# Fitting a minibinder to a Bro-N domain-containing protein

How can a small protein cover a patch of leucine, isoleucine and aromatic side chains while also accommodating the lysines, arginines and aspartates around it? That is the chemical problem at this largely helical site on a Bro-N domain-containing protein from Bacteroidaceae.

The target sequence: MVRKGFFEIEPAPGKPEGISVRIEPGADGDVWMTVNDIVKAYGVFYQTVRAGLKALKKSGDFDEYRDVKIERFTYKGKTCSIELYNLRIVIALGFKMNGLTCQRFRKWVASRLAESYQRKPSALFLYMGKDTFIS

The starting binder, 70 residues with three helices: EKPLTLKEFIELIEKNADSSFDDLSDEDWSRFFRLLGKLADAIKSSSGFGSDEEKVREAFSKFAAEGLSN

Folding the sequences together gives this model.
């Protein structure tokens, strides 16, 4: 059984954005999720996820060779298949879909980026023999 | 023609956090989506063992450092 990783968003009332985000890559170094997994992560309806995927495909940035894989399995003697979407698509859907968790996720991303942007410059100026802020 | 700076990327997210980004032009969305892809790559490459917050902070710092070098 191949480990697919996970992308999970949980309520966290004590945090500024009201959520906690956990991302764990799987055995191949990516995260692979079904539509139902994405529904659970963002707390949206199934058709909301399908509409988001359609919007990503329409924009031409969706690479079905890289961003989608088909898993085949046997259930009650029949071959079945299910589509999996990678982390790139899962994150992008958070910016394409409407929903409270999606809004909080976007703010969470912006906050983490802002923290990283502000944190770096002063620490690097402490090294007199190195100037790593050029360019 | 210029790539989005990290500051512009953050501001675009903050400006549109309450919407679905549907009003962006195809060109602006493509630039934004490309940066989301780089962020996903940074998250994947920061997959050491530890708490999720440490992995996230490391990934975002790595992504931010690359944006500042441009």

All structures and binding outcomes here are computed rather than measured. Each trial makes its substitutions in the running best, initially the starting binder, and is compared with it.

## Trial 1: p.Asp52Ser

In the model, does p.Asp52Ser tighten or loosen the complex? Neither; predicted binding is about the same.

The binder's Asp52, in helix 3, has no steady partner on the target. Serine lies against the target's Arg22 and hydrogen-bonds to the backbone of its Ile23. A new hydrogen bond need not pay, perhaps because it replaces one to water. Aspartate stays.

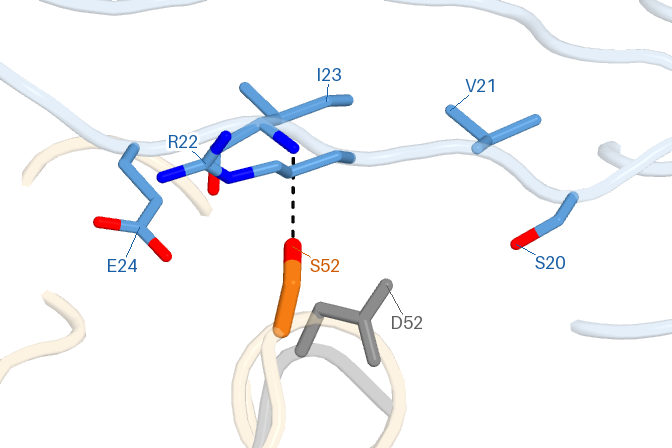
The p.Asp52Ser substitution, with the old side chain gray, the new one orange, and target residues including Arg22 and Ile23 blue. Dashes in these pictures mark polar contacts in a single prediction; some don't hold up in repeat predictions, and the text doesn't count them.

## Trial 2: p.Ala40Gly

Does p.Ala40Gly bring stronger binding than the running best? No, predicted binding weakens.

Ala40, in the binder's helix 2, rests on the target's Leu87 and Arg88, whereas glycine only grazes Leu87 and Ile91. The binder's Ser30 also loses its hydrogen bond to target Asp61. Removing the methyl group probably leaves a gap and makes the helix less stable, so alanine is kept.

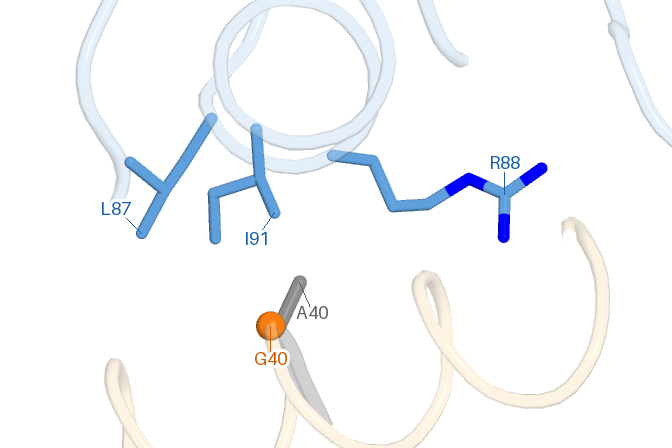
The p.Ala40Gly substitution near target Leu87, Arg88 and Ile91.

## Trial 3: p.Ile43Gln and p.Asn70Leu

Would p.Ile43Gln with p.Asn70Leu disrupt binding? Yes, the predicted disruption is severe.

Ile43, in the binder's helix 2, touches the target's Ile23 and Leu87; glutamine retains only Leu87. The binder's terminal position 70 makes no lasting contact as either residue. A polar amide in a nonpolar patch is the likelier cause, although the substitutions are not tested separately. Both are dropped.

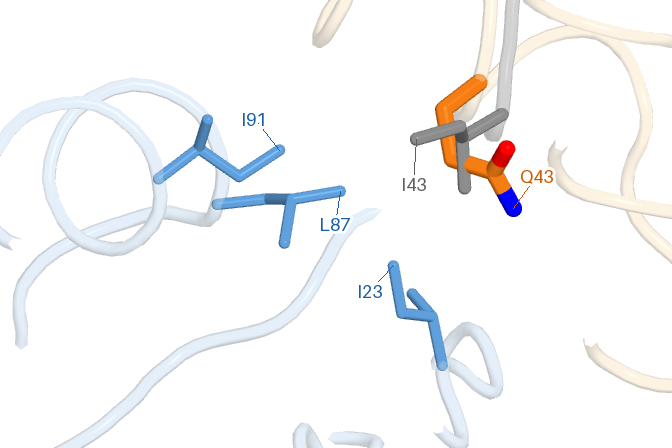
The p.Ile43Gln substitution near target Ile23, Leu87 and Ile91.

## Trial 4: p.Phe21Tyr and p.Leu68Phe

Does the variant with p.Phe21Tyr and p.Leu68Phe show enhanced affinity? No, its predicted affinity is diminished.

At binder loop position 21, tyrosine keeps phenylalanine's contact with target Phe95 and adds Arg106. In helix 3, Leu68 meets target Tyr117, but phenylalanine makes no steady contact. Either that loss or the added hydroxyl at 21 could be responsible. Neither substitution is kept.

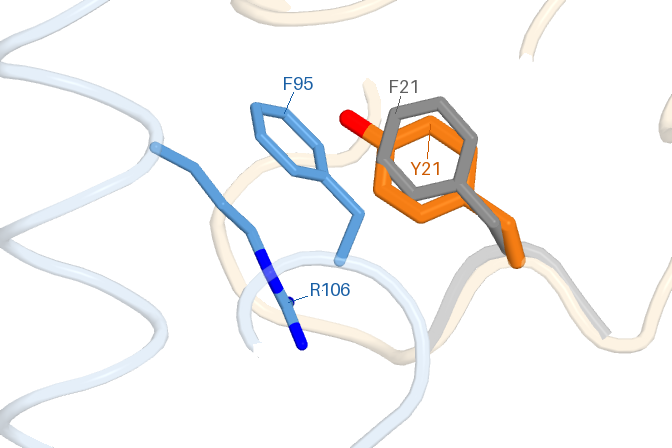
The p.Phe21Tyr substitution beside target Phe95 and Arg106.

## Trial 5: p.Ser30His and p.Leu68Tyr

Do p.Ser30His and p.Leu68Tyr reduce the binder's affinity? No, they leave predicted affinity much as it is.

Ser30, in the binder's helix 2, hydrogen-bonds to target Asp61. Histidine instead leans on target Ser59 and bonds to its backbone, trading one polar partner for another. Tyrosine at 68 preserves the contact with target Tyr117, so an aromatic ring can be accommodated there. The running best stands.

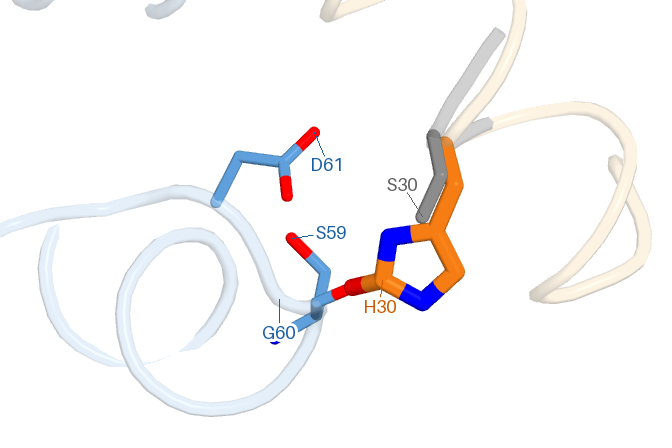
The p.Ser30His substitution near target Ser59, Gly60 and Asp61.

## Trial 6: p.Leu36Val

Would swapping the running best for the p.Leu36Val variant improve our hit? No, the model sees a lateral change.

Leu36, in the binder's helix 2, sits against the target's Ala92 and Phe95. Valine holds both and also touches Ile91, so a shorter aliphatic side chain appears sufficient for this nonpolar surface. Leucine remains.

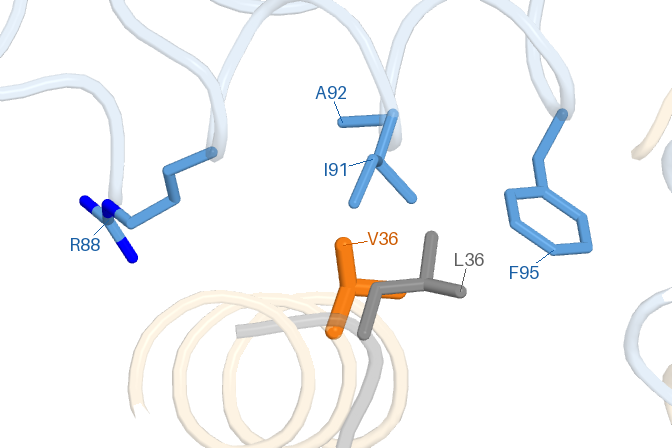
The p.Leu36Val substitution among target Arg88, Ile91, Ala92 and Phe95.

## Trial 7: p.Ser19Lys and p.Asp52Ser

Do p.Ser19Lys and p.Asp52Ser tighten or loosen the complex? Neither; the modelled complex holds about as well as before.

Binder loop residue 19 hydrogen-bonds to target Arg106 through its backbone, which lysine does just as serine does. Ser52 repeats its contacts from trial 1 and adds target Glu24. Since p.Asp52Ser alone is also neutral, lysine seems to contribute little here. The pair is set aside.

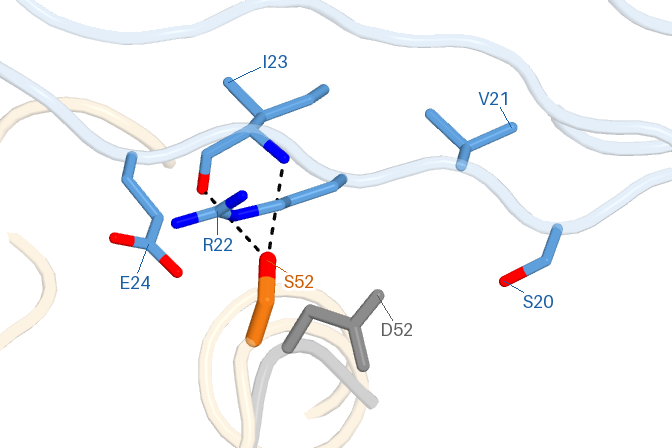
The p.Asp52Ser substitution beside target Arg22, Ile23 and Glu24.

## Trial 8: p.Ala64Val

Does p.Ala64Val bring stronger binding than the running best? Yes, stronger binding is predicted.

Position 64, in the binder's helix 3, contacts target Ser116 as either alanine or valine. The larger nonpolar side chain may fill the space more fully. Elsewhere, the binder's Asp52 gains a salt bridge to target Arg22 but approaches the like-charged Glu24, and the backbone of the binder's Ser61 loses its hydrogen bond to Ser116. These mixed shifts do not settle the cause. The Val64 variant becomes the running best.

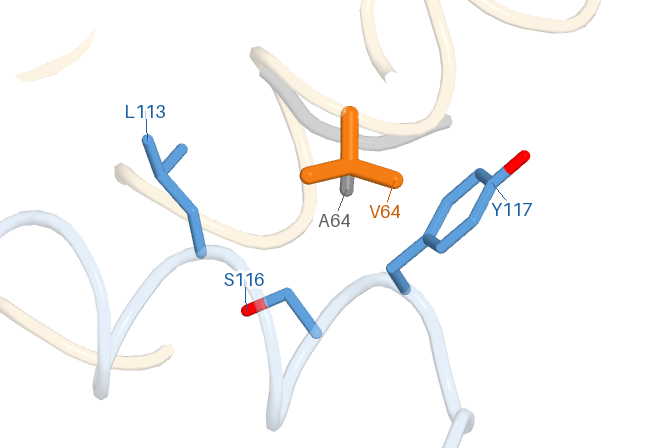
The p.Ala64Val substitution near target Leu113, Ser116 and Tyr117.

## Trial 9: p.Asn16Ser and p.Asp26Ser

Would p.Asn16Ser with p.Asp26Ser disrupt binding? Yes, binding suffers in the model.

Asn16, in the binder's helix 1, only brushes target Arg106, while Ser16 bonds to it through the backbone. However, the binder's Ala17 loses its own backbone bond to Arg106, and its Asp18 loses a salt bridge to target Lys107. Position 26, in helix 2, has no steady target contact either way. The disturbed loop may cost more than the new bond earns, though either substitution could be behind it. Both are discarded.

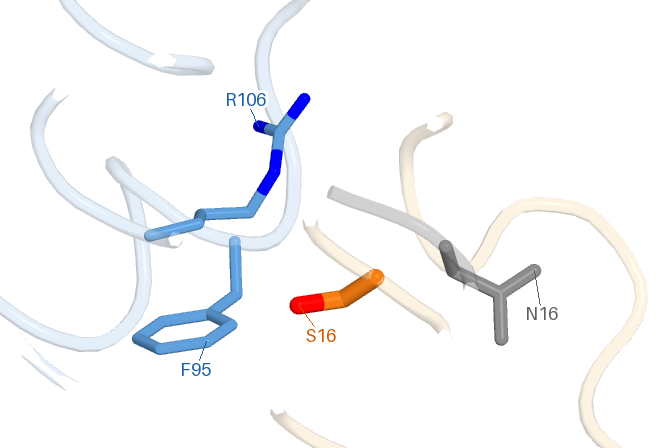
The p.Asn16Ser substitution near target Phe95 and Arg106.

## Trial 10: p.Leu36Tyr

Does the p.Leu36Tyr variant show enhanced affinity? No, predicted affinity is greatly diminished.

Tyrosine keeps leucine's contacts with target Ala92 and Phe95 and adds Arg88 and Ile91. Yet farther along helix 2, the binder's Ala40 and Ile43 both lose target Leu87. Given that valine is tolerated, the bulky, polar-tipped ring plausibly props the helix away from the surface. Leu36 is retained.

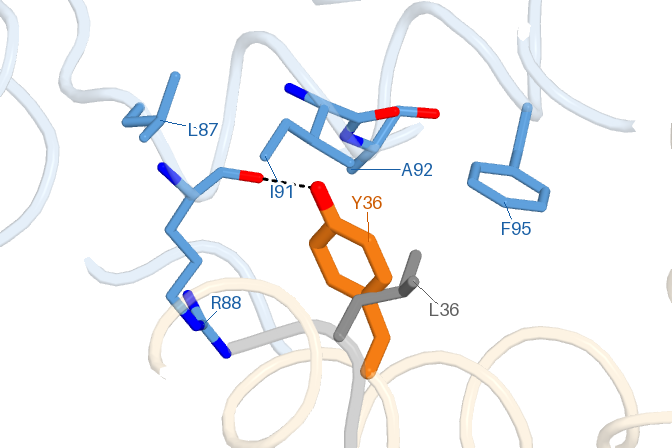
The p.Leu36Tyr substitution among target Leu87, Arg88, Ile91, Ala92 and Phe95.

## Trial 11: p.Leu68Lys

Does p.Leu68Lys reduce the binder's affinity? No, predicted affinity holds roughly steady.

Like leucine, lysine lies along target Tyr117, and it adds a hydrogen bond to that residue's backbone. The binder's Asp52 meanwhile loses both its salt bridge to target Arg22 and its proximity to Glu24. Position 68, near the chain's end, is probably exposed enough to accept a charge. Leucine stays.

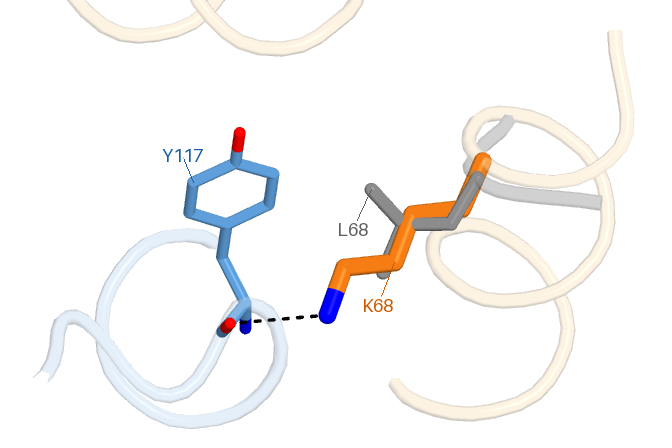
The p.Leu68Lys substitution beside target Tyr117.

## Trial 12: p.Val64Ile

Would swapping the running best for the p.Val64Ile variant improve our hit? No, it is predicted to be a sideways step.

Isoleucine keeps valine's contact with target Ser116 and extends to Tyr117 and Lys120. The benefit of growing beyond alanine seems to level off at valine, which carries forward.

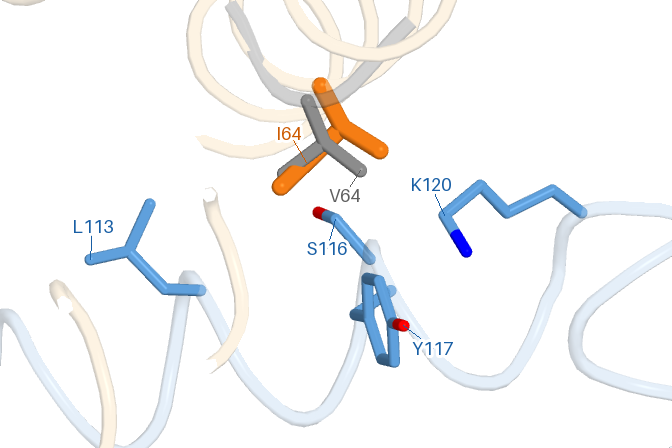
The p.Val64Ile substitution near target Leu113, Ser116, Tyr117 and Lys120.

## Trial 13: p.Glu14Met and p.Ser19Met

Do p.Glu14Met and p.Ser19Met tighten or loosen the modelled complex? They loosen it.

Glu14, in the binder's helix 1, scarcely reaches target Ala110, whereas methionine settles against it. Met19 keeps the backbone bond to target Arg106, and the binder's Arg34 loses a salt bridge to target Asp61. Replacing polar residues with greasy ones near the target's basic side chains may be unfavorable, but the contacts give no clear explanation. Neither substitution is adopted.

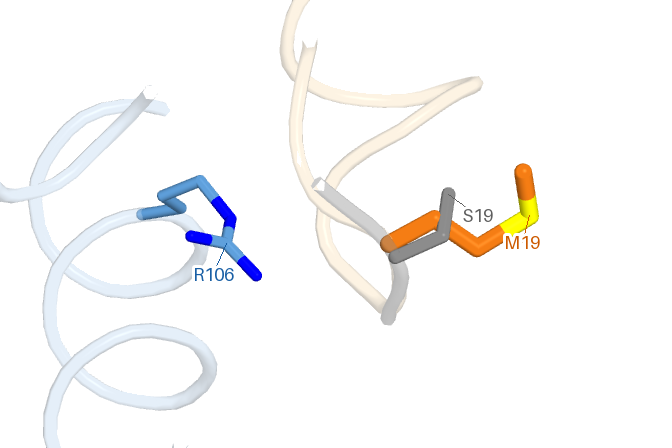
The p.Ser19Met substitution beside target Arg106.

## Trial 14: p.Ser20Thr

Does p.Ser20Thr bring stronger binding? No; predicted binding roughly matches the running best.

The binder's loop residue Ser20 makes a backbone hydrogen bond to target Asn98. Threonine instead nestles against target Lys96, Met97 and Asn98, while the binder's Phe21 loses touch with Arg106. Gains and losses apparently cancel, and serine remains.

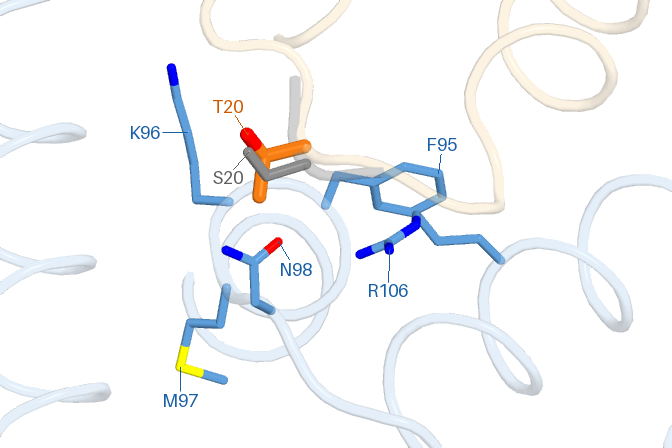
The p.Ser20Thr substitution near target Lys96, Met97, Asn98 and Arg106.

## Trial 15: p.Ile13Val and p.Ser19Lys

Would p.Ile13Val with p.Ser19Lys disrupt binding? No, the pair enhances predicted binding.

Ile13, in the binder's helix 1, touches target Phe95, Arg106 and Ala110. Valine gives up Arg106 for Val109 and Leu113, an entirely nonpolar setting. Lys19 loses the backbone bond to Arg106 and merely skims it, while the binder's Ala17 and Ser20 gain packing against target Arg106 and Lys96, respectively. The smaller valine may let helix 1 seat better. Lysine's apparent neutrality in trial 7 fits that reading, but valine is never tested alone, so the credit belongs to the pair. Both enter the running best.

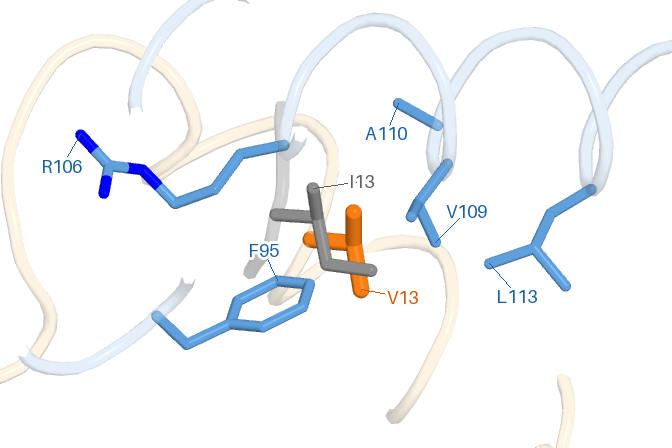
The p.Ile13Val substitution among target Phe95, Arg106, Val109, Ala110 and Leu113.

## Trial 16: p.Phe49Leu

Does the p.Phe49Leu variant show enhanced affinity? No, predicted affinity is comparable.

Binder position 49 lies in the loop between helices 2 and 3, where neither side chain steadily touches the target. That probably explains the indifference, and phenylalanine is kept.

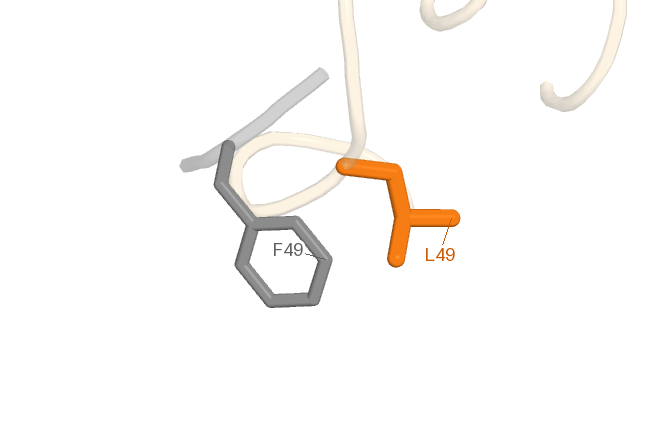
The p.Phe49Leu substitution, with no target residue close enough to be drawn.

## What this target wants from a binder

The best design overall carries p.Ile13Val, p.Ser19Lys and p.Ala64Val. It is predicted to bind better than the starting binder, with a confidently modelled interface.

Its sequence: EKPLTLKEFIELVEKNADKSFDDLSDEDWSRFFRLLGKLADAIKSSSGFGSDEEKVREAFSKFVAEGLSN

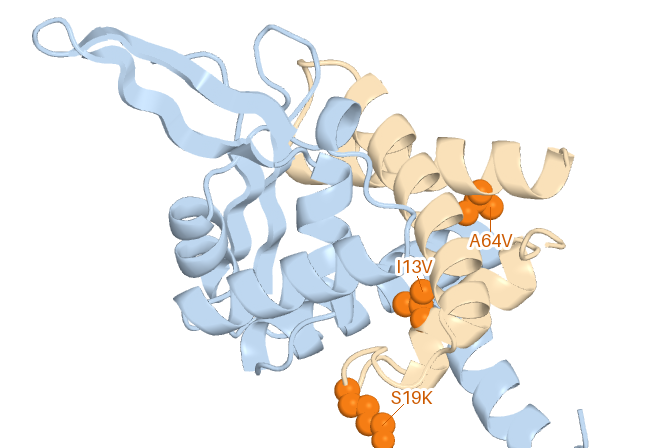
The whole final complex, with the target pale blue, the binder pale orange and the side chains that differ from the start as orange spheres.

The predictions favor nonpolar side chains of well-matched size. On the binder's helix 2, that means leucine or valine at 36 against target Ala92 and Phe95, alanine at 40 against Leu87 and Arg88, and probably isoleucine at 43 against Ile23 and Leu87. Valine or isoleucine suits binder position 64, over target Ser116 and Tyr117. Valine at 13, tested alongside Lys19, fits among target Phe95, Val109, Ala110 and Leu113.

Aromatic residues also line the modelled interface, although these are never varied alone. The binder's Phe21, Trp29 and Phe32 gather around target Phe95, and its Phe9, Phe60 and Phe63 around Leu113. Salt bridges join binder Asp18, Lys44 and Glu53 to target Lys107, Asp30 and Lys15, respectively. Binder positions 20, 49, 52 and 68 each accept an alternative with little predicted effect.

The predictions argue against a bulky ring at binder position 36 and glycine at 40 and, less certainly, against a polar residue at 43 or disturbing the loop that holds target Arg106 and Lys107. An added contact alone is a poor guide, since what the neighboring residues lose can matter more.